# Fitting a nanobody to acidic helices and an open strand edge

How can one binder satisfy both a cluster of carboxylates and a stretch of exposed backbone? Carboxylates give up their water reluctantly unless they receive polar partners, while a strand edge needs hydrogen bonds in the proper register. Our target, a response regulator from a Chloroflexota bacterium, presents the two side by side.

Target sequence: MRVTRYSVPEILVVEDDAAIRGLVTEVLRDDGYDVSEAANGVEALRVLGSHKPDLIVLDLMMPVMDGWTFVEECRRHKCCNEVPIVVTSASHDLPNTAERLRSYGVRTCLAKPFDVDGLLALVERYAPSAPAA

Starting nanobody: QVQLVESGGGLVQAGGSLRLSCTASGRTFGLVRMAWFRQAPGKEREFLATVRWALGITYYMDSVKGRFTISRDKGKNTVYLQMDSLKPEDTAVYYCTALIVGRWLDVYWGQGTQVTVSS

A model of the two together, with the target as the first chain:
Amino acid sequence: MRVTRYSVPEILVVEDDAAIRGLVTEVLRDDGYDVSEAANGVEALRVLGSHKPDLIVLDLMMPVMDGWTFVEECRRHKCCNEVPIVVTSASHDLPNTAERLRSYGVRTCLAKPFDVDGLLALVERYAPSAPAA
Amino acid sequence: QVQLVESGGGLVQAGGSLRLSCTASGRTFGLVRMAWFRQAPGKEREFLATVRWALGITYYMDSVKGRFTISRDKGKNTVYLQMDSLKPEDTAVYYCTALIVGRWLDVYWGQGTQVTVSS
Repeated sequence: MRVTRYSVPEILVVEDDAAIRGLVTEVLRDDGYDVSEAANGVEALRVLGSHKPDLIVLDLMMPVMDGWTFVEECRRHKCCNEVPIVVTSASHDLPNTAERLRSYGVRTCLAKPFDVDGLLALVERYAPSAPAA
Repeated sequence: QVQLVESGGGLVQAGGSLRLSCTASGRTFGLVRMAWFRQAPGKEREFLATVRWALGITYYMDSVKGRFTISRDKGKNTVYLQMDSLKPEDTAVYYCTALIVGRWLDVYWGQGTQVTVSS
């Protein structure tokens, strides 16, 4: 009994800045996650229409459809009710952001700019399919 | 398949130190982290510490933080656990694990190495 097998967890990364999105994607893939990407809330809703990720990492400030509107839409349509959401936000207004997010049922908020170990710790907490190993 | 071989366990007096090693061999492409667990007689296995393979980021449980240090040598596919200020409560079988990702996420376990801390 020397091996236990799990499905690979999938993270949906919703971030409009291509450089930030690429960095987050590569960091998560290096840590053993599958990653789906979306550049805005409309693209993110389309992904949720085809399948459910194990976690959403969501930027609040995006063009086309921002993260606030995305959360409202996905709750209304019940397409993300069982999917944990971790939000990223600029640090200037983080306390107000955290309070507003709790009213929407979002799990937690990570201030931008964020470090890699903080991101990985939150992702592991909310999207584990394997033990802490 | 992957094999994990632990070494470095033994008998040590309270306050002493030990360094455990664990080498992963075989089909190790996709190795994303290694970790240490322990199991004392009659108790459940306890997670202790982990190191993320690519970036070397570490995490520790509060029970060992400050006393134990996990590190890795990527070239040798080896993880280490430096255990300082050992207490009789640290007496356990220590297990190495490896998380390997390919089509599936596989967690491999070593056979364990005994650490006994005498008072």

Every structure and binding outcome here comes from prediction, and none has been measured. Numbering runs sequentially along each chain, without an antibody scheme. Each round alters the best design so far and is judged against it. Substituted residues are always the binder's, and the residues they touch are the target's.

## The binding loops and the acidic helices

Q: In CDR2, Arg52 forms salt bridges with target Asp31 and Glu124 and rests against Leu120. What does p.Arg52Ile do?

A: It is predicted to be harmful. No reliable pose emerges, perhaps because this version of the interface depends on the lost charge pairing.

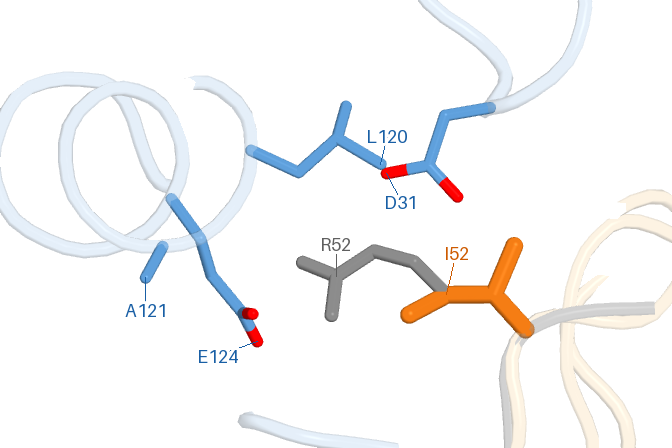
The p.Arg52Ile variant is overlaid on the earlier pose, with the old side chain gray, the new one orange, and target Asp31, Leu120 and Glu124 blue. Throughout, dashed lines are the polar contacts of just the one model drawn; the text counts only contacts that most of the models share.

Q: Leu105 in CDR3 pairs its backbone with target Tyr6 and touches Val8, Pro9 and Ala130. What if it changes along with Arg52, in p.Arg52Val/p.Leu105Asp?

A: The pair is computed to be unfavorable, and the binder's placement becomes uncertain. Either the lost salt bridges or a carboxylate among nonpolar neighbors could be responsible.

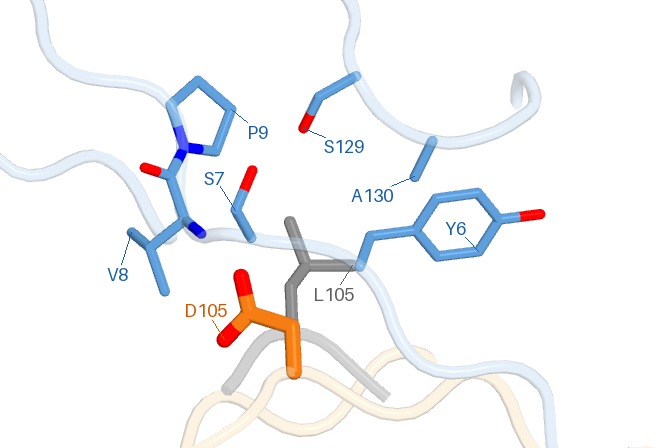
Here p.Leu105Asp is overlaid on the earlier pose beside target Tyr6, Val8 and Pro9.

Q: Ile57 in CDR2 leans on target Asp117. How does shortening it with p.Ile57Ala fare?

A: The prediction is unfavorable, with no dependable complex. A methyl group may be too small to supply the same packing.

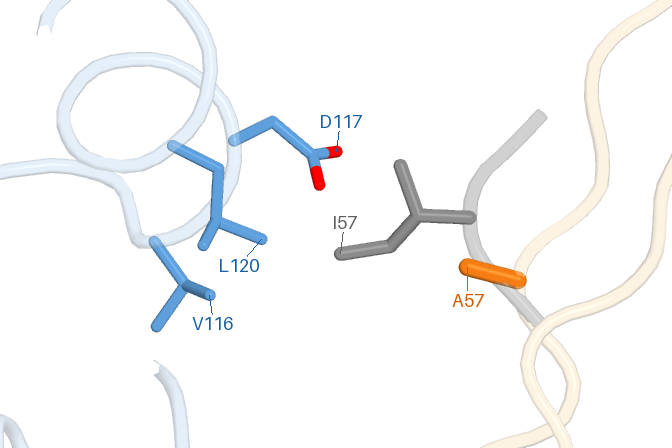
The p.Ile57Ala site appears with target Val116, Asp117 and Leu120.

Q: Ala54, also in CDR2, just grazes target Asp30. What follows from p.Ala54Glu?

A: This is predicted to be harmful. The pose is unresolved, though repulsion between neighboring carboxylates is a plausible cause.

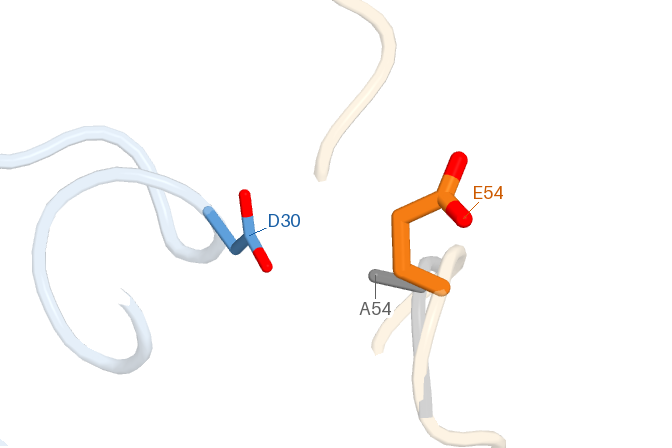
An overlay on the earlier pose shows p.Ala54Glu near target Asp30.

Q: Arg33 in CDR1 also pairs with target Asp31 and Glu124. What about p.Arg33Ile?

A: It is computed to be unfavorable and yields no convincing arrangement. Those acids probably need a positive partner at this position.

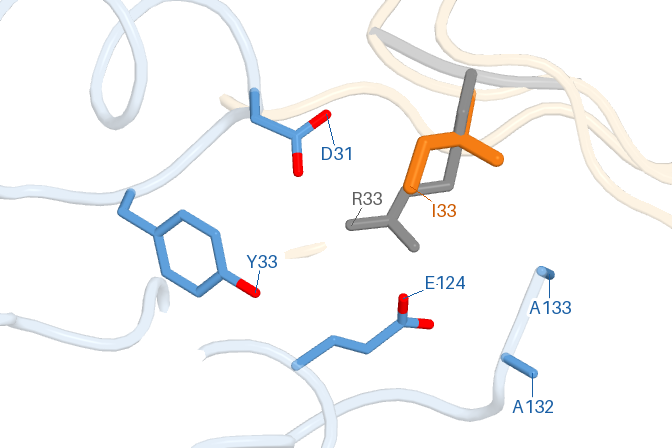
Set on the earlier pose, p.Arg33Ile appears with target Asp31 and Glu124.

Q: Suppose neutral polar groups replace both the salt-bridging Arg52 and the Ala54 beside target Asp30. How does p.Arg52Gln/p.Ala54Ser do?

A: The combination is predicted to be harmful, leaving the binding mode unclear. Hydrogen bonding may not replace the charge here, but serine's effect cannot be separated from glutamine's.

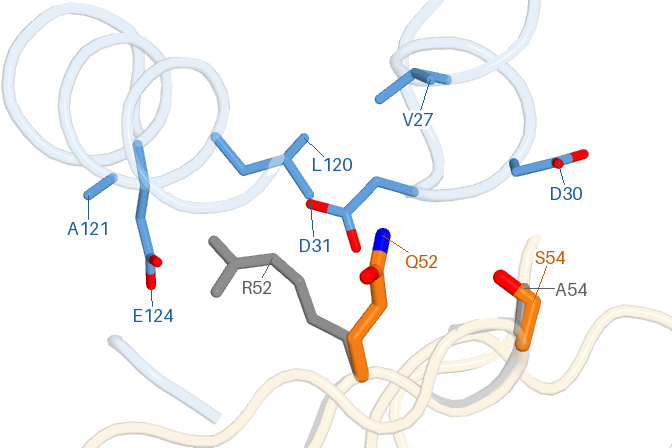
The p.Arg52Gln/p.Ala54Ser variant is overlaid on the earlier pose near target Asp30, Asp31 and Glu124.

## CDR3 and the target's tail

Q: Thr97, at the base of CDR3, brushes target Ala133. What comes of p.Thr97Ile?

A: The computed effect is unfavorable, and no trustworthy pose results. So faint an original contact does not explain this.

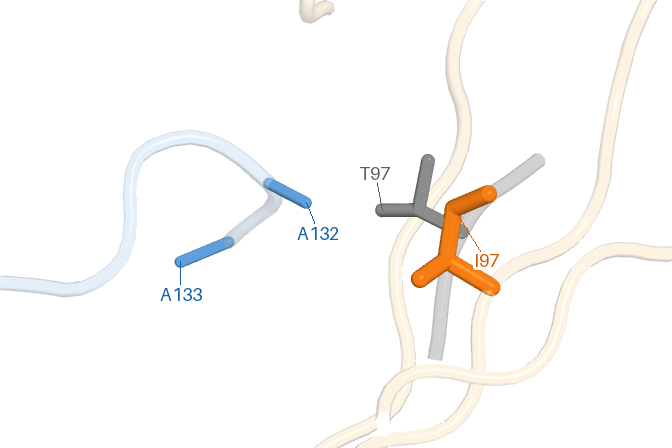
The p.Thr97Ile site is shown with target Ala132 and Ala133.

Q: Further along CDR3, Leu99 skims target Ala130 and Gly102 skims Val8. What happens with p.Leu99Ala/p.Gly102Ala?

A: It is predicted to be harmless but brings no gain, so it is not kept. Ala99 has no consistent partner and Ala102 still only grazes Val8, suggesting that neither original residue contributes much.

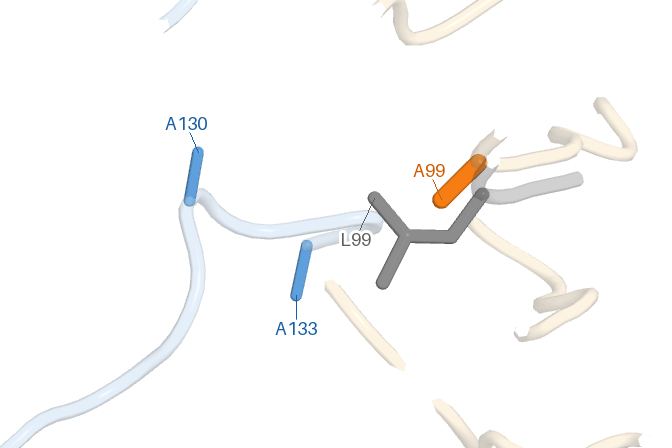
This view shows p.Leu99Ala with target Ala130 and Ala133.

## Around target Asp31 and Glu124

Q: Arg33 bridges to both these acids, and Ile57 meets target Asp117. What is the effect of p.Arg33Leu/p.Ile57Glu?

A: Together they are computed to be unfavorable, with no settled pose. Removing a positive charge and adding a negative one may each suit this acidic surface poorly.

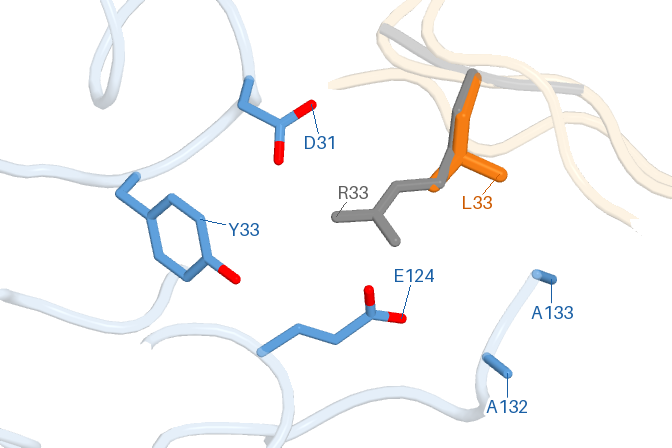
Overlaid on the earlier pose, p.Arg33Leu is drawn with target Asp31 and Glu124.

Q: Val101 in CDR3 lies against target Gly32. What if it changes alongside the salt-bridging Arg33, in p.Arg33Phe/p.Val101Asn?

A: This is predicted to be harmful, and the binder cannot be placed reliably. The missing charge at 33 is again a suspect, although Asn101 may contribute.

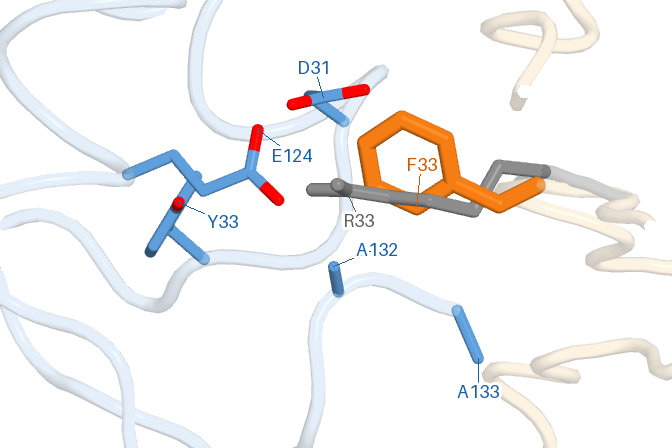
The earlier pose carries an overlay of p.Arg33Phe near target Asp31, Tyr33 and Glu124.

Q: How does p.Arg52Gly/p.Leu99Phe fare, removing one side chain that pairs with the acids and enlarging another that skims target Ala130?

A: The computed result is unfavorable. No clear pose forms, as with the preceding replacements of Arg52, so we learn little about phenylalanine itself.

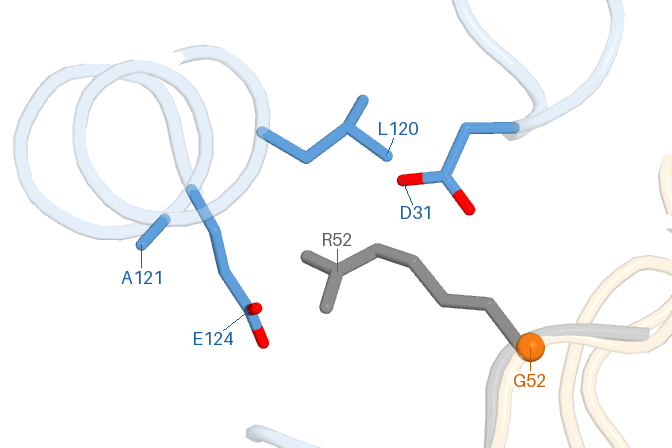
Here p.Arg52Gly is laid over the earlier pose with target Asp31, Leu120 and Glu124.

Q: Take Arg33, paired with target Asp31 and Glu124, and Leu99, just reaching Ala130. What does p.Arg33Lys/p.Leu99Ser do?

A: It is predicted to be helpful, and both substitutions carry forward. Lys33 bridges only to Glu124, and Ser99 has no lasting contact. Binder Trp104 gains target Ala132, while binder Phe37 leaves Ala133. A slimmer cation may fit better, but this round isolates neither change.

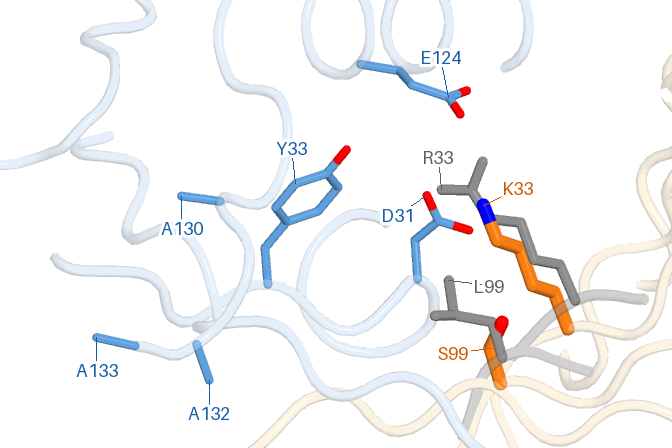
The p.Arg33Lys/p.Leu99Ser sites appear with target Asp31, Glu124 and Ala130.

Q: Arg52 still touches target Leu120 and pairs with Asp31 and Glu124. What does p.Arg52Ile do in this design?

A: It is computed to be strongly favorable and joins the best design so far. Ile52 nestles against Asp30 and Asp31, while binder Lys33 gains a salt bridge to Asp31 and a hydrogen bond to its backbone. Binder Phe47 reaches Glu124, and binder Val32 loses Asp31.

Lysine apparently takes over the pairing with Asp31, leaving position 52 free to pack. The same substitution is predicted to be harmful in the starting design, so its value depends on the surrounding sequence.

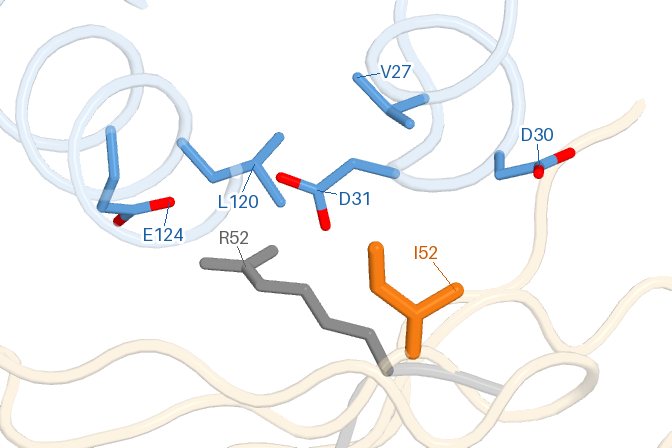
This close-up shows p.Arg52Ile with target Val27, Asp30 and Asp31.

Q: Tyr59 in CDR2 now hydrogen-bonds to target Asp31 and lies across Asp117, Leu120, Ala121 and Glu124. What about p.Tyr59Lys?

A: It is predicted to be very harmful. Lys59 makes only a salt bridge to Glu124. Binder Lys33 loses that acid and its bond to the Asp31 backbone, and binder Phe47 loses Glu124 too, although binder Ala54 gains Asp30. The new cation probably competes with Lys33 while sacrificing the ring's broad packing.

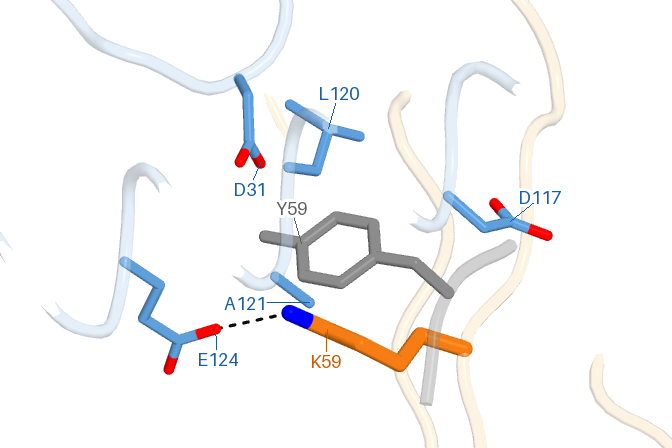
The p.Tyr59Lys site is drawn with target Asp31, Asp117, Leu120 and Glu124.

## CDR3 along the target's strand

Q: Ser99 has no regular partner, while Leu105 pairs with the backbone of target Tyr6 and touches Tyr6, Val8 and Pro9. What follows from p.Ser99Phe/p.Leu105Ile?

A: The pair is computed to be strongly unfavorable, with no credible pose. Branching near the backbone at 105 might disturb the fit against the strand, but either substitution could be responsible.

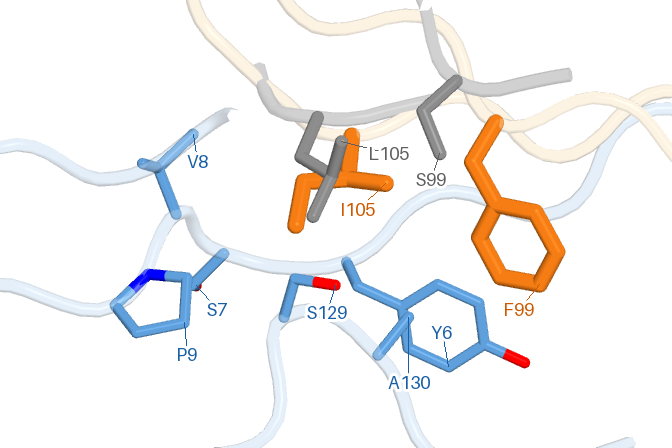
Both sites of p.Ser99Phe/p.Leu105Ile appear with target Tyr6, Val8, Pro9 and Ala130.

Q: Ser99 remains unengaged, and Val101 rests on target Gly32. How does p.Ser99Phe/p.Val101Arg fare?

A: It is predicted to be helpful, and both are kept. Phe99 covers target Ser129 and Ala130. Arg101 touches Val8, hydrogen-bonds to the Gly32 backbone and forms a salt bridge with Asp34.

Elsewhere, binder Lys33 and Leu105 gain target Ser129, and binder Met61 meets Glu124. Binder Trp104 leaves Ala132, and Leu105 loses its packing against Tyr6 and Val8. Both new side chains plausibly contribute, and the tolerance of Phe99 here points toward Ile105 as the previous round's problem.

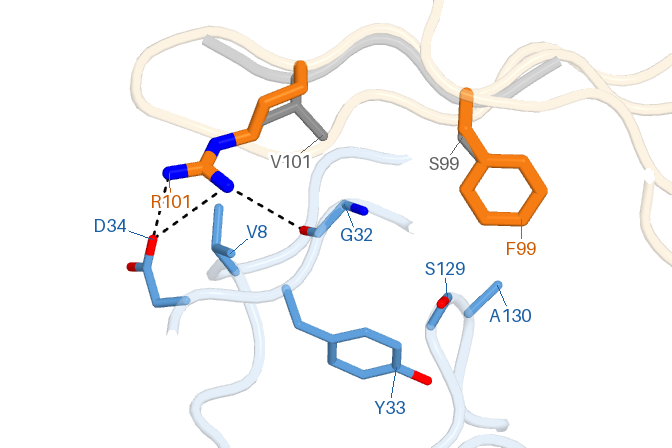
The p.Ser99Phe/p.Val101Arg sites are shown with target Val8, Gly32, Asp34, Ser129 and Ala130.

## Across the helices and strand

Q: Lys33 pairs with target Asp31 and Glu124 and hydrogen-bonds to Ser129 and the Asp31 backbone. What does p.Lys33Arg do?

A: The computed effect is strongly unfavorable. Arginine keeps the salt bridges and Ser129 but loses the backbone bond. Binder Met61 leaves Glu124, and binder Arg101 and Trp109 lose hydrogen bonds to target Gly32 and Thr4, respectively. Since charge is unchanged, the larger guanidinium group probably shifts the fit.

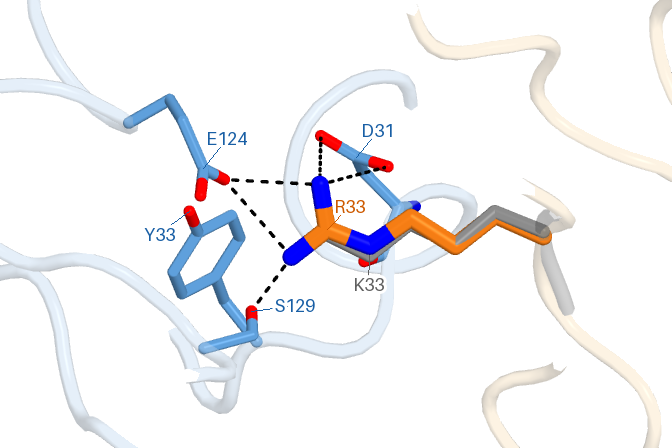
This view shows p.Lys33Arg with target Asp31, Glu124 and Ser129.

Q: Ile52 sits against target Asp30 and Asp31, and Trp104 in CDR3 against Arg5 and Ser7. What comes of p.Ile52Arg/p.Trp104Tyr?

A: It is predicted to be very harmful, leaving no dependable pose. Arginine may compete with binder Lys33 for the acids, and the smaller ring may cover less surface, though its share is unknown.

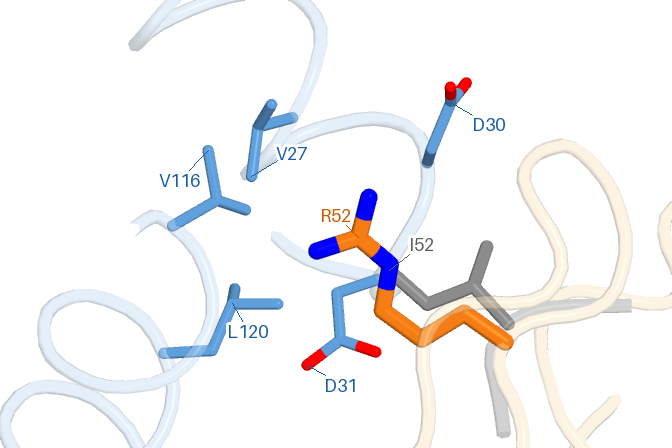
The p.Ile52Arg site appears with target Asp30, Asp31 and Leu120.

## The whole interface

The best design overall carries p.Arg33Lys/p.Arg52Ile/p.Leu99Phe/p.Val101Arg. It is computed to be far more favorable than the start, with a confidently predicted interface.

Final sequence: QVQLVESGGGLVQAGGSLRLSCTASGRTFGLVKMAWFRQAPGKEREFLATVIWALGITYYMDSVKGRFTISRDKGKNTVYLQMDSLKPEDTAVYYCTAFIRGRWLDVYWGQGTQVTVSS

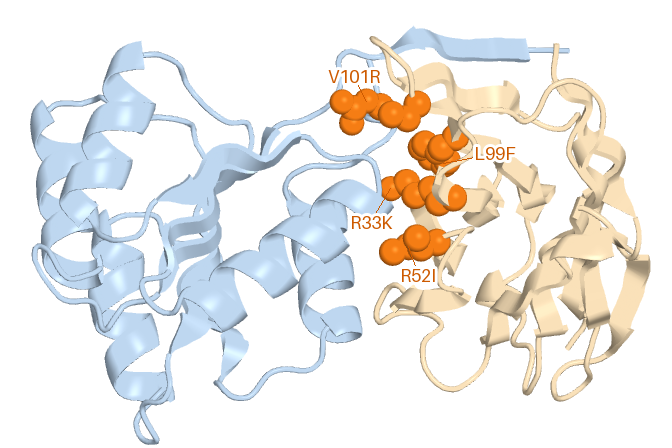
The final complex shows the target in pale blue and the binder in pale orange, with side chains that differ from the start as orange spheres.

What does this target want? At the acidic helices, the predictions favor a precisely placed cation surrounded by packing. Binder Lys33 serves target Asp31 and Glu124, Tyr59 spreads an aromatic ring over the helices, and nonpolar Ile52 is favored in the designs that carry that lysine.

Along the strand, they favor keeping the backbone pairing of binder Leu105, Val107 and Trp109 with target Tyr6, Thr4 and Arg2, while binder Trp104 and Asp106 engage Arg5. An aromatic at binder position 99 against the tail and a long cation at 101 reaching target Asp34 are favored as a pair.

The predictions argue against hydrophobic residues or arginine at binder position 33, an acid at 54 and lysine at 59, and, less certainly, against replacing Leu105. Even on this acidic surface, they favor added positive charge only where it finds a partner without displacing another.